Biochemist: Our target is the DUF4262 domain-containing protein from Brevundimonas sp., and the site is awkward. It is crowded with W21, W22, W66, W132, L56, L60 and P57, yet H19, H62, Q59 and exposed backbone are mixed in. A binder needs greasy surface without leaving polar groups unpaired.

Structural biologist: So shape and polarity both matter. Bear in mind that everything here is computed, not measured: the structures are models, and each effect comes from comparing a prediction model's interface scores. Whether any of these antibodies really binds is unknown.

Biochemist: Here are the sequences, numbered sequentially along each chain.
Target: MQQAETAYEQKILDGVVEHGWWCTSVHDPRGDAPAFAYSIGFTHTLGQPEFIIFGLPGQLMHGVLWNVFRALKAGKRPEDGQRWSGLLDDYDCEIRRVHPSNVTPEYLNSAIWFHGAPEGQAQPLAVYQIVWPSLDNQFPWDDACPQSVRDAQPPLYLAAAH
Starting antibody Fv, HC then LC: VH: EVQLVQSGPEVKKPGASIKVSCRASGYTFTRYVITWVRQAPGQGLEWMGWIFPQTGFTNSAQKFQGRVTMTTDTSTSTAYMEVRSLRSDDTAVYYCARDDINNLSKNSQMYWGQGTLVTVSS VL: DIVMTQSPLSLPVTLGQPASISCRSSRGPEGPDDFTYLNWFQQRPGQSPRRLIHNISNRSSGVPDRFSGSGSRTDFTLKISRVEAEDVGVYYCMQIYSDSSTFGQGTKVEIK

Predicted starting complex, target first:
Amino acid sequence: MQQAETAYEQKILDGVVEHGWWCTSVHDPRGDAPAFAYSIGFTHTLGQPEFIIFGLPGQLMHGVLWNVFRALKAGKRPEDGQRWSGLLDDYDCEIRRVHPSNVTPEYLNSAIWFHGAPEGQAQPLAVYQIVWPSLDNQFPWDDACPQSVRDAQPPLYLAAAH
Amino acid sequence: EVQLVQSGPEVKKPGASIKVSCRASGYTFTRYVITWVRQAPGQGLEWMGWIFPQTGFTNSAQKFQGRVTMTTDTSTSTAYMEVRSLRSDDTAVYYCARDDINNLSKNSQMYWGQGTLVTVSS
Amino acid sequence: DIVMTQSPLSLPVTLGQPASISCRSSRGPEGPDDFTYLNWFQQRPGQSPRRLIHNISNRSSGVPDRFSGSGSRTDFTLKISRVEAEDVGVYYCMQIYSDSSTFGQGTKVEIK
Repeated sequence: MQQAETAYEQKILDGVVEHGWWCTSVHDPRGDAPAFAYSIGFTHTLGQPEFIIFGLPGQLMHGVLWNVFRALKAGKRPEDGQRWSGLLDDYDCEIRRVHPSNVTPEYLNSAIWFHGAPEGQAQPLAVYQIVWPSLDNQFPWDDACPQSVRDAQPPLYLAAAH
Repeated sequence: EVQLVQSGPEVKKPGASIKVSCRASGYTFTRYVITWVRQAPGQGLEWMGWIFPQTGFTNSAQKFQGRVTMTTDTSTSTAYMEVRSLRSDDTAVYYCARDDINNLSKNSQMYWGQGTLVTVSS
Repeated sequence: DIVMTQSPLSLPVTLGQPASISCRSSRGPEGPDDFTYLNWFQQRPGQSPRRLIHNISNRSSGVPDRFSGSGSRTDFTLKISRVEAEDVGVYYCMQIYSDSSTFGQGTKVEIK
């Protein structure tokens, strides 16, 4: 594992040792951008990608990531476009591979640090976004999806528009 | 100001169902979780579950799964909690509350309804 | 499931004296994140509950300085540095774990 240079980095390392992973939550204090959470340590503990989720209450996002951890530990393996049950009550989520252009410190700072790829070498960090549907089971790419559900979930599975 | 106003007290027979309403005002209803908590006479607080009005997503305590349905009507800013197949030990005051902790407010407030007494007796 | 155990269940106190309430969790508030979802609630006679403390030690808005929370892992404490008459009521700890909440049994604080 990486070496910590900050107290927060040390918390991440300790959390991965104790729980097998760590959850980093990010929020906009003004409420203008959707909150999000992502996993750190699925790669180390399970040999599996990290996961990111947007736009839900923080404790729900944390619980969804716990459910992903348990599913991966039980042998489930992610592929782009899969529908997963058991992450949210009564709704399937779709997992989507995060486009490499969005694997950036803006979204995944501590997961990138933890992965620790040395200069000039390393496997790219694999990340999946958990995409949740509207109450009527409309996903952000469906024509009938409410704009509020789309706005809550930046589409990191599409190339960055910069 | 934030207010949560609940429906009035009710008396029910065993086997019936009850639907308690919680009308919210003074804030954007869809941005905050509504939590349901009950308290039997002379007893402590018991968490029942929550609903996120923006999505309708819920989580409920295992004890209540299969008997409790939580819903919202965003057009009236009202949350509902229904308990089916009532038993005498479902007699309690039922509270709704708005919990700010998941919106990461530094002043983490929690606003409570006045409570709704539901009495289950034959 | 998580069990939250409070001690004592009944706490007679003298006005102006300190009071201390313990809460033990069968499994500590969750990791693995930077939030510790351990809360304290007060319910005065005939009233709805109110939250006093969140995140172990953070006082909610309008809560007097005489209330403080502390603890770590599985053991937590609410302290009242100088009990006042308005502090009569029942106090609950509550933990959030994996998006579910659990209350302790309550501690009834009375003036003796």

Biochemist: Begin in CDR-H3, where HC L104 packs against target H27. Is the binder worse after HC L104S than the parent sequence is?

Structural biologist: No, it is predicted to bind about the same. S104 makes no steady contact with the target, so the leucine's packing on H27 probably contributes little. The parent sequence stays as it was.

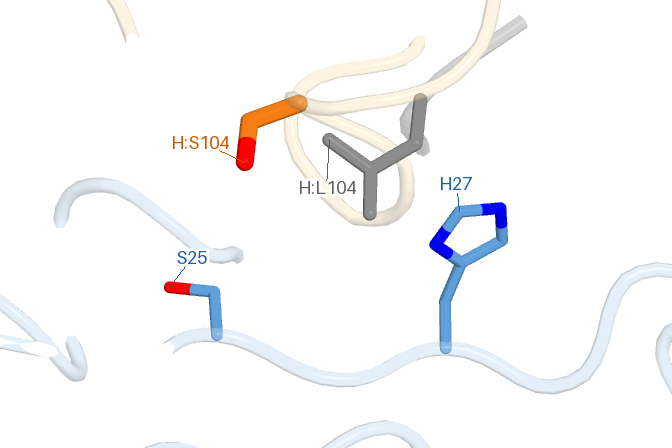
HC L104S, with target residues S25 and H27; the old side chain is gray, the new one orange and the target blue. Here and below, any dashes link polar atoms that lie close in one sampled model; the text goes by what most predictions agree on, which may be fewer bonds.

Biochemist: Next, a triple variant: HC F52S and F57W in CDR-H2, with N102V in CDR-H3. F52 packs on target L56 and P57; F57 reaches L56, L60, L88, Y91 and W132; N102 touches P57 and hydrogen-bonds to the backbone of Q59. Which ranks higher, variant or parent?

Structural biologist: The parent, by a wide margin in the predictions, and it is kept. The variant has no reliable modelled pose, so its new contacts can't be read. Serine gives up aromatic surface and valine can't replace asparagine's side-chain hydrogen bond, but the three swaps can't be separated.

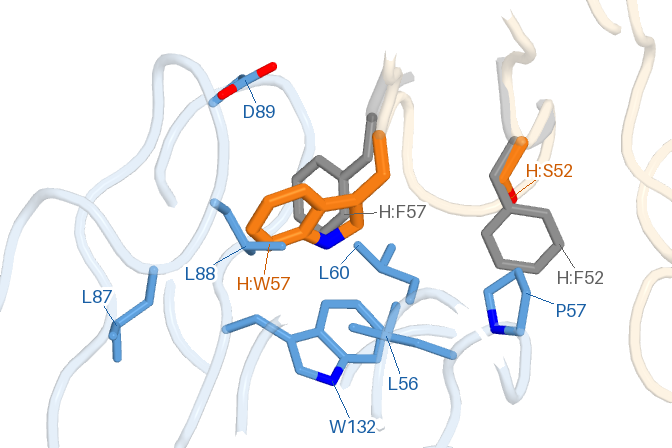
HC F52S and F57W, laid onto the earlier design's pose, near target residues L56, P57, L60, L88 and W132.

Biochemist: HC R31 in CDR-H1 sits at the edge, just grazing target G31. How would you characterise binding after HC R31Y?

Structural biologist: Impaired, according to the prediction, so R31 stays. The modelled pose is again too uncertain to interpret, and the arginine's slight contact doesn't explain the loss.

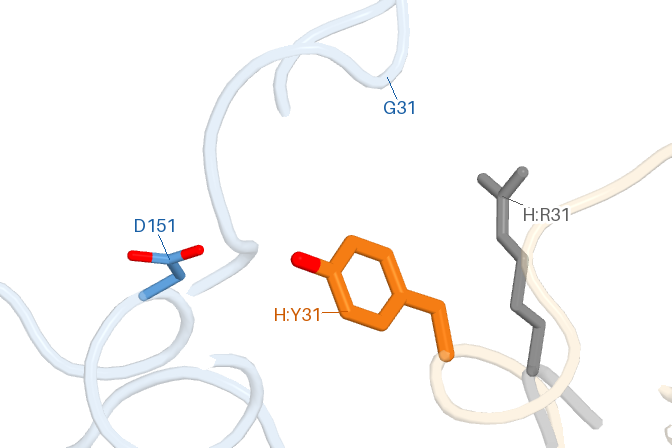
HC R31Y, with target residues G31 and D151.

Biochemist: Now the light chain. LC P32 in CDR-L1 packs on target H19, W21, W22 and W66, and pairs backbone to backbone with C23. LC I96 in CDR-L3 packs on Q59. Is the double variant LC P32A with I96V expected to raise affinity?

Structural biologist: Yes, a large increase is expected, and both swaps carry forward. A32 keeps H19, W22 and the C23 backbone pairing, while V96 still packs on Q59. Both side chains are smaller, which may ease the fit, but the pair doesn't show which swap matters.

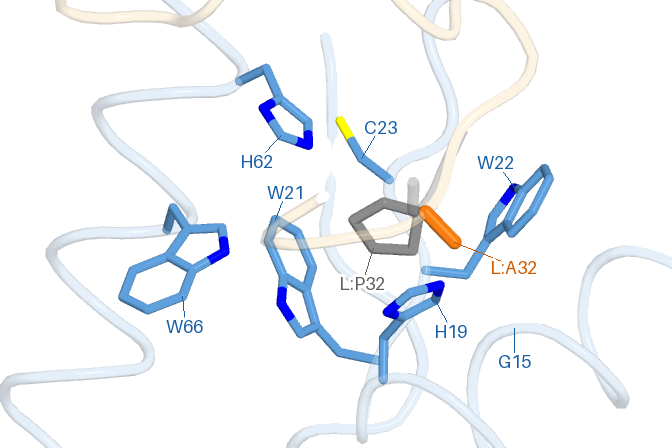
LC P32A, with target residues H19, W21, W22, C23, H62 and W66.

Biochemist: Back to CDR-H3. In the new parent sequence, HC N102 packs on target P57 and hydrogen-bonds with G58 and Q59. Would HC N102D be a step backward?

Structural biologist: No, a step forward in the predictions, and D102 is adopted. The contacts don't explain it: D102 only grazes P57, G58 and Q59. Elsewhere the model gains backbone hydrogen bonds from HC Q54 to S148 and from LC G31 to H62 and W66, but HC W50 loses its packing on P57 and L60.

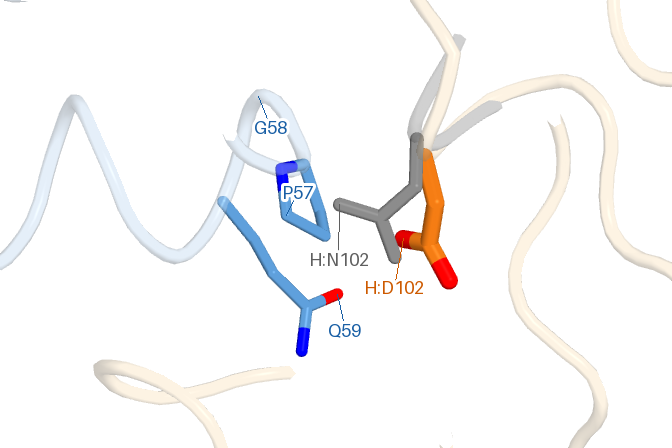
HC N102D, with target residues P57, G58 and Q59.

Biochemist: Consider three light-chain swaps: G31D and A32N in CDR-L1, and Y97K in CDR-L3. G31 offers backbone hydrogen bonds to target H62 and W66, A32 packs on H19, W21 and W66, and Y97 has no steady contact. Does this variant bind worse than the parent?

Structural biologist: Yes, it is predicted to bind worse, and the parent stands. N32 actually gains hydrogen bonds, to H62 and to the backbone of W21, but the modelled G31 backbone bonds disappear. K97 still finds no steady partner. A larger, polar residue at 32 may suit this aromatic patch poorly, though the swaps came together.

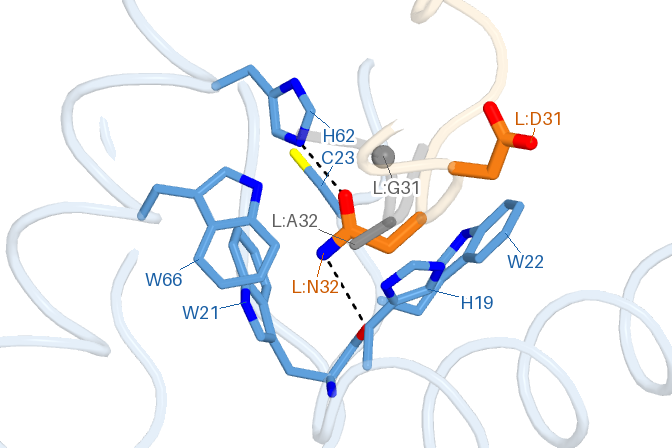
LC G31D and A32N, with target residues H19, W21, W22, C23, H62 and W66.

Biochemist: Two more in CDR-L1: LC D33S and Y37V. D33 packs on target H62, and Y37 on Q59. Which ranks higher, this variant or the parent?

Structural biologist: The parent is predicted to bind more strongly and is retained. S33 shifts to C23, while V37 loses steady contact with the target. Losing the tyrosine's large aromatic surface is a plausible cause, but this pair can't isolate it.

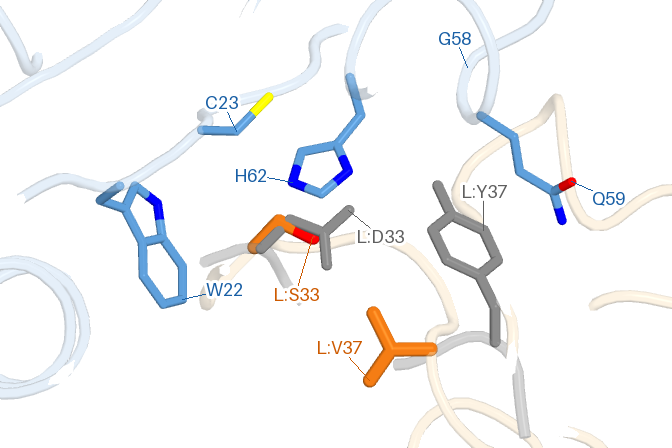
LC D33S and Y37V, with target residues W22, C23, G58, Q59 and H62.

Biochemist: What about LC G31N with A32P, which puts the starting proline back at position 32? Characterise the binding.

Structural biologist: Badly impaired, on the predictions, so G31 and A32 remain. P32 touches more of the site than A32 does, including W22 and H62, and keeps the C23 backbone pairing. N31 packs on H62, but the G31 backbone bonds are gone. Proline has now ranked below alanine twice, each time alongside another swap, which fits a preference for a small residue.

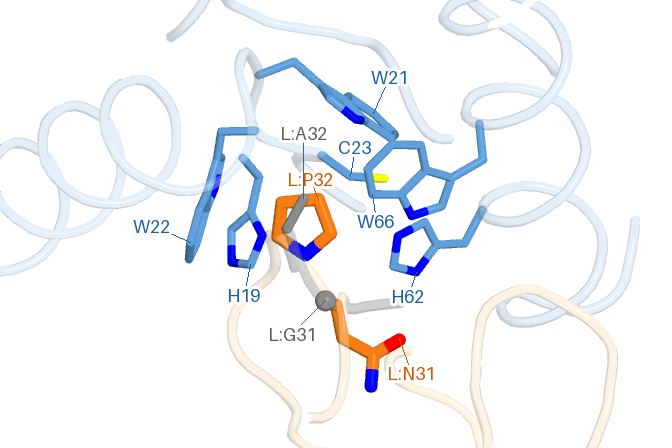
LC G31N and A32P, with target residues H19, W21, W22, C23, H62 and W66.

Biochemist: Take LC Y37 by itself, then. It packs on target Q59. Is LC Y37Q expected to increase affinity?

Structural biologist: No; a decrease is expected, and Y37 stays. Q37 makes no steady contact with the target. Glutamine is polar but lacks the aromatic ring, so the ring itself is probably useful here.

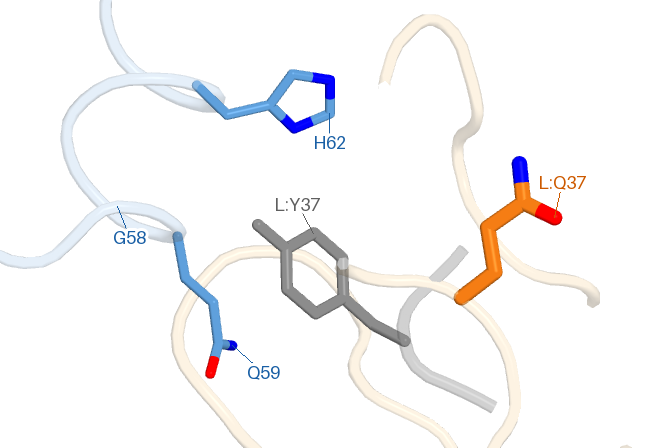
LC Y37Q, with target residues G58, Q59 and H62.

Biochemist: Now a spread-out triple: HC F52Y in CDR-H2, LC D34G in CDR-L1 and LC V96T in CDR-L3. F52 packs on target L56 and P57, D34 forms a salt bridge with K11, and V96 packs on Q59. Would this be a step backward?

Structural biologist: No, a step forward by prediction, and all three swaps join the parent sequence. Y52 keeps the packing on L56 and P57. G34 gives up the salt bridge and just grazes W22, while T96 trades side-chain packing for a backbone hydrogen bond to Q59. Tyrosine keeps the aromatic ring, but the gain can't be assigned to any one swap.

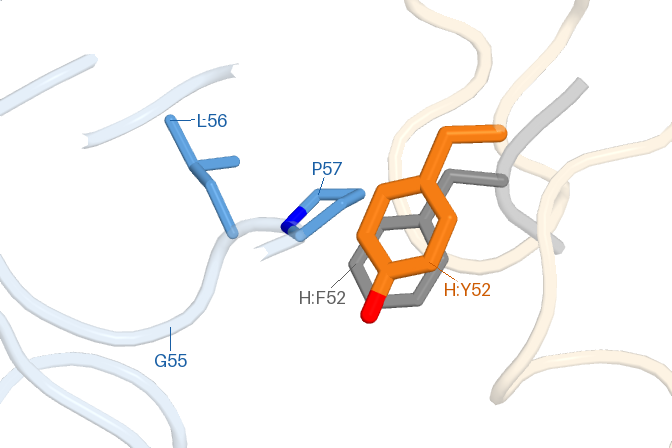
HC F52Y, with target residues G55, L56 and P57.

Biochemist: LC S60 lies in CDR-L2, without steady target contact. Is the binder worse after LC S60D?

Structural biologist: No, it is predicted to bind about the same, and the parent is unchanged. D60 makes no steady contact either, so the added charge has no clear partner. The model does lose LC Y97's contacts with H62 and W66, without a matching drop in rank.

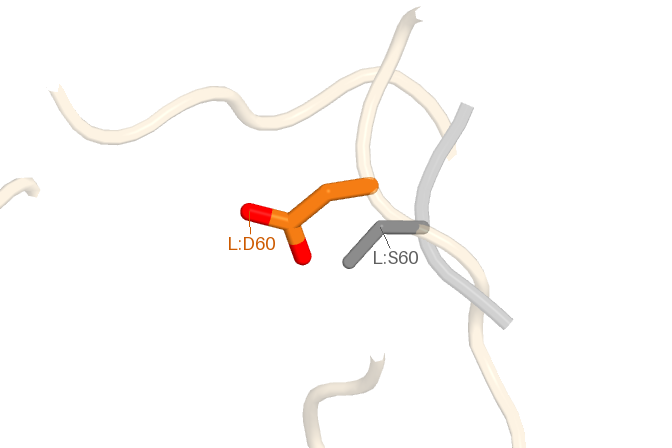
LC S60D, with no target residue close enough to be drawn.

Biochemist: Another heavy-chain triple: F57M and N59Y in CDR-H2, and D102L in CDR-H3. F57 packs on target L56, L88, Y91 and W132, N59 brushes D89, and D102 brushes H27. How do variant and parent rank?

Structural biologist: The parent is predicted to be far stronger, so it holds. M57 loses Y91, Y59 gains packing on D89, and L102 makes backbone pairings with G58 and Q59. Those gains don't rescue the variant. Replacing a flat aromatic with flexible methionine may hurt, but the blame is shared among three swaps.

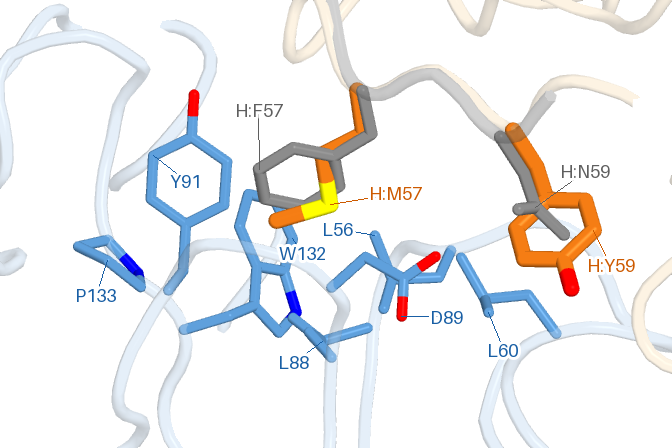
HC F57M and N59Y, with target residues L56, L60, L88, D89, Y91, W132 and P133.

Biochemist: Try HC Q54K in CDR-H2, HC N103P in CDR-H3 and LC I56V in CDR-L2 together. Q54 grazes target S148; the other two have no steady contact. Characterise the result.

Structural biologist: Unchanged binding, as predicted, and none of the three is carried forward. P103 now packs on G58 and Q59, whereas K54 and V56 make no steady contacts. The extra proline packing brings no visible benefit in this combination.

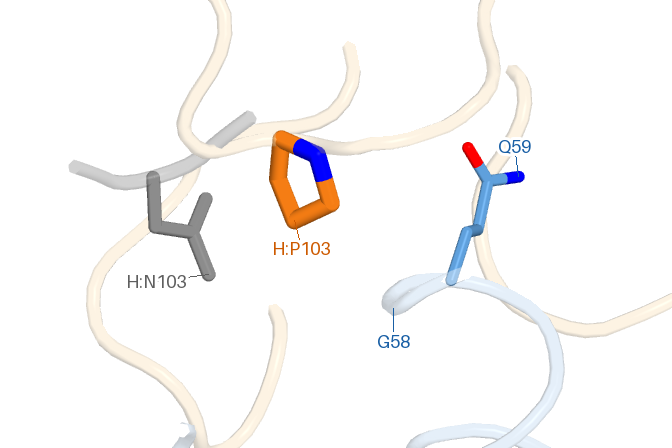
HC N103P, with target residues G58 and Q59.

Biochemist: The same HC N103P can be paired with LC E30V in CDR-L1. E30 sits near target E18, a like charge. Should affinity increase?

Structural biologist: No; no change is expected, and the parent stays. P103 again packs on G58 and Q59, and V30 removes the like-charge pair while just grazing H19. That repulsion is probably weak, although a small effect could be hidden by the companion swap.

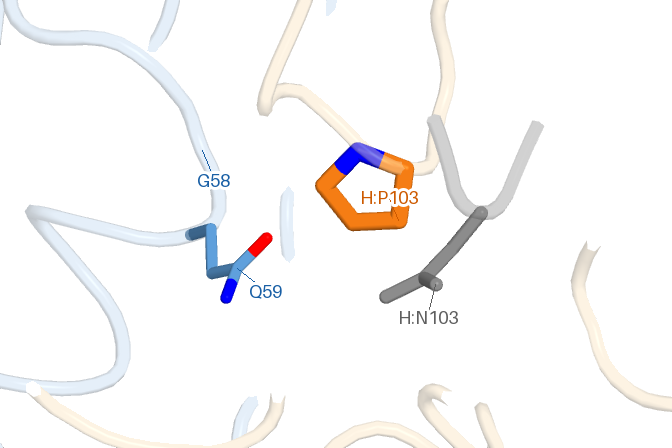
HC N103P, with target residues G58 and Q59.

Biochemist: Return to LC A32, alone this time. It packs on target H19, W21 and W66, with backbone hydrogen bonds to C23 and H62. Would LC A32L be a step backward?

Structural biologist: Yes, binding is predicted to worsen greatly, so alanine stays. L32 keeps all those contacts and adds W22, yet the G31 backbone bond to H19 is lost. Leucine is greasy enough for tryptophans, so its size is the likelier problem.

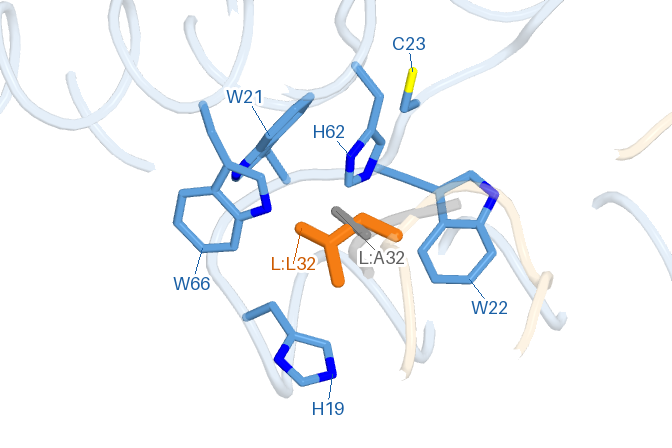
LC A32L, with target residues H19, W21, W22, C23, H62 and W66.

Biochemist: And LC Y37I, another single swap where the tyrosine packs on target Q59? Is that binder worse than the parent?

Structural biologist: Yes, far worse in the predictions, and Y37 is kept. I37 loses the steady Q59 contact, and LC Y97 loses its contacts with H62 and W66. Isoleucine is hydrophobic but not aromatic, so greasiness alone doesn't seem to replace tyrosine.

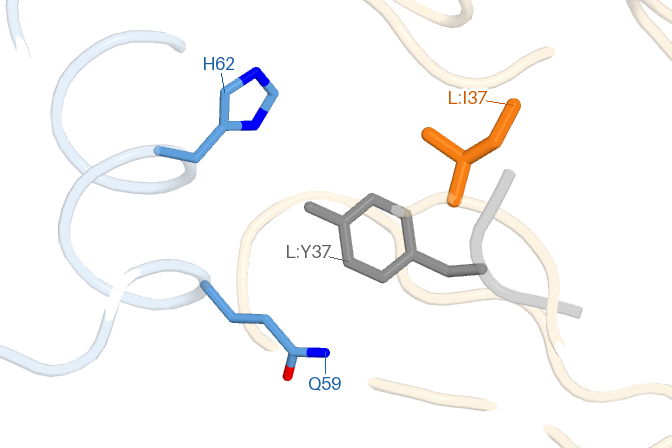
LC Y37I, with target residues Q59 and H62.

Biochemist: Consider HC F57Y in CDR-H2, HC D102E in CDR-H3 and LC G31V in CDR-L1. F57 packs on target L56, L88, Y91 and W132, D102 grazes H27, and G31 gives a backbone hydrogen bond to H19. Which ranks higher?

Structural biologist: The parent, predicted to be far stronger, so none of these swaps is kept. Y57 holds its packing, adds L135 and bonds to the backbone of P133; E102 pairs through its backbone with G58 and Q59. But the whole pose shifts, and LC A32 loses H19 and W21. The added bulk may contribute, but no single swap can be blamed.

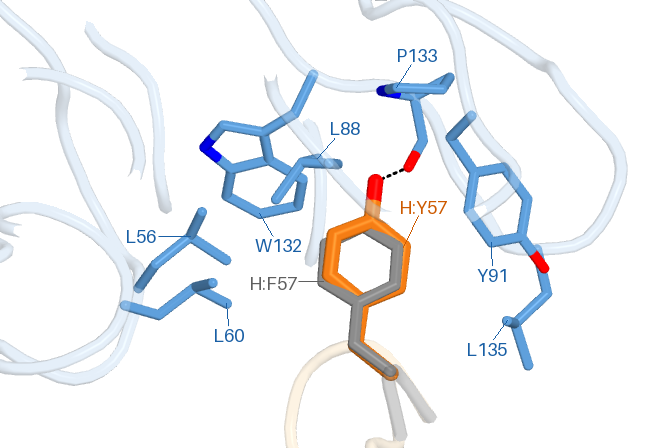
HC F57Y, with target residues L56, L60, L88, Y91, W132, P133 and L135.

Biochemist: Which sequence is the overall best, then?

Structural biologist: The parent sequence as it now stands, predicted to be far stronger than the start. It carries HC F52Y and N102D, with LC P32A, D34G and I96T.
Final antibody Fv, HC then LC: VH: EVQLVQSGPEVKKPGASIKVSCRASGYTFTRYVITWVRQAPGQGLEWMGWIYPQTGFTNSAQKFQGRVTMTTDTSTSTAYMEVRSLRSDDTAVYYCARDDIDNLSKNSQMYWGQGTLVTVSS VL: DIVMTQSPLSLPVTLGQPASISCRSSRGPEGADGFTYLNWFQQRPGQSPRRLIHNISNRSSGVPDRFSGSGSRTDFTLKISRVEAEDVGVYYCMQTYSDSSTFGQGTKVEIK

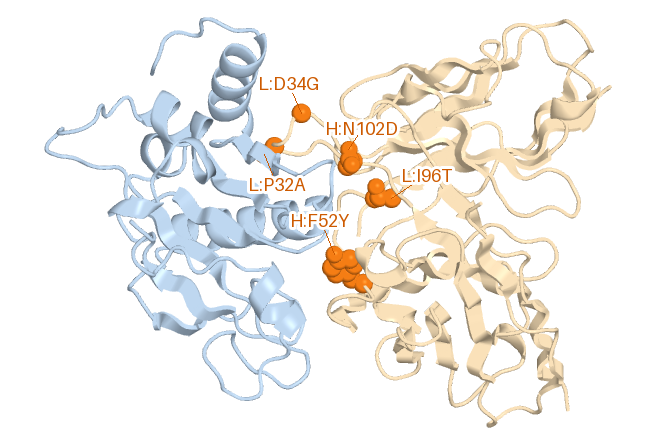
The whole final complex, with the target pale blue, the binder pale orange and the side chains that differ from the start as orange spheres.

Biochemist: What does this target want from a binder?

Structural biologist: The predictions favor a small residue at LC 32, beside H19, W21 and W66. Alanine outranks leucine alone, and proline and asparagine in combinations; extra contacts there don't help. They also favor tyrosine at LC 37 against Q59: glutamine and isoleucine each lose on their own, and valine loses in a pair.

Biochemist: And the heavy chain?

Structural biologist: Keep F57 against L56, L88, Y91 and W132; tryptophan, methionine and tyrosine all appear only in losing combinations, so that advice is less certain. An aromatic at HC 52 suits L56 and P57, with tyrosine present in an improved triple. D102 is favored over asparagine by a single swap, though its contacts don't say why. R31 is also better left alone.

Biochemist: What about the rest?

Structural biologist: Keep LC G31, whose backbone bonds to the target, since every replacement sits in a losing group. T96 bonds to Q59 through its backbone, but its own benefit is unproven. HC 104 and LC 60 tolerate the single swaps tried. Above all, avoid bulk at LC 32 and the loss of the ring at LC 37, and don't assume that more contacts mean stronger predicted binding.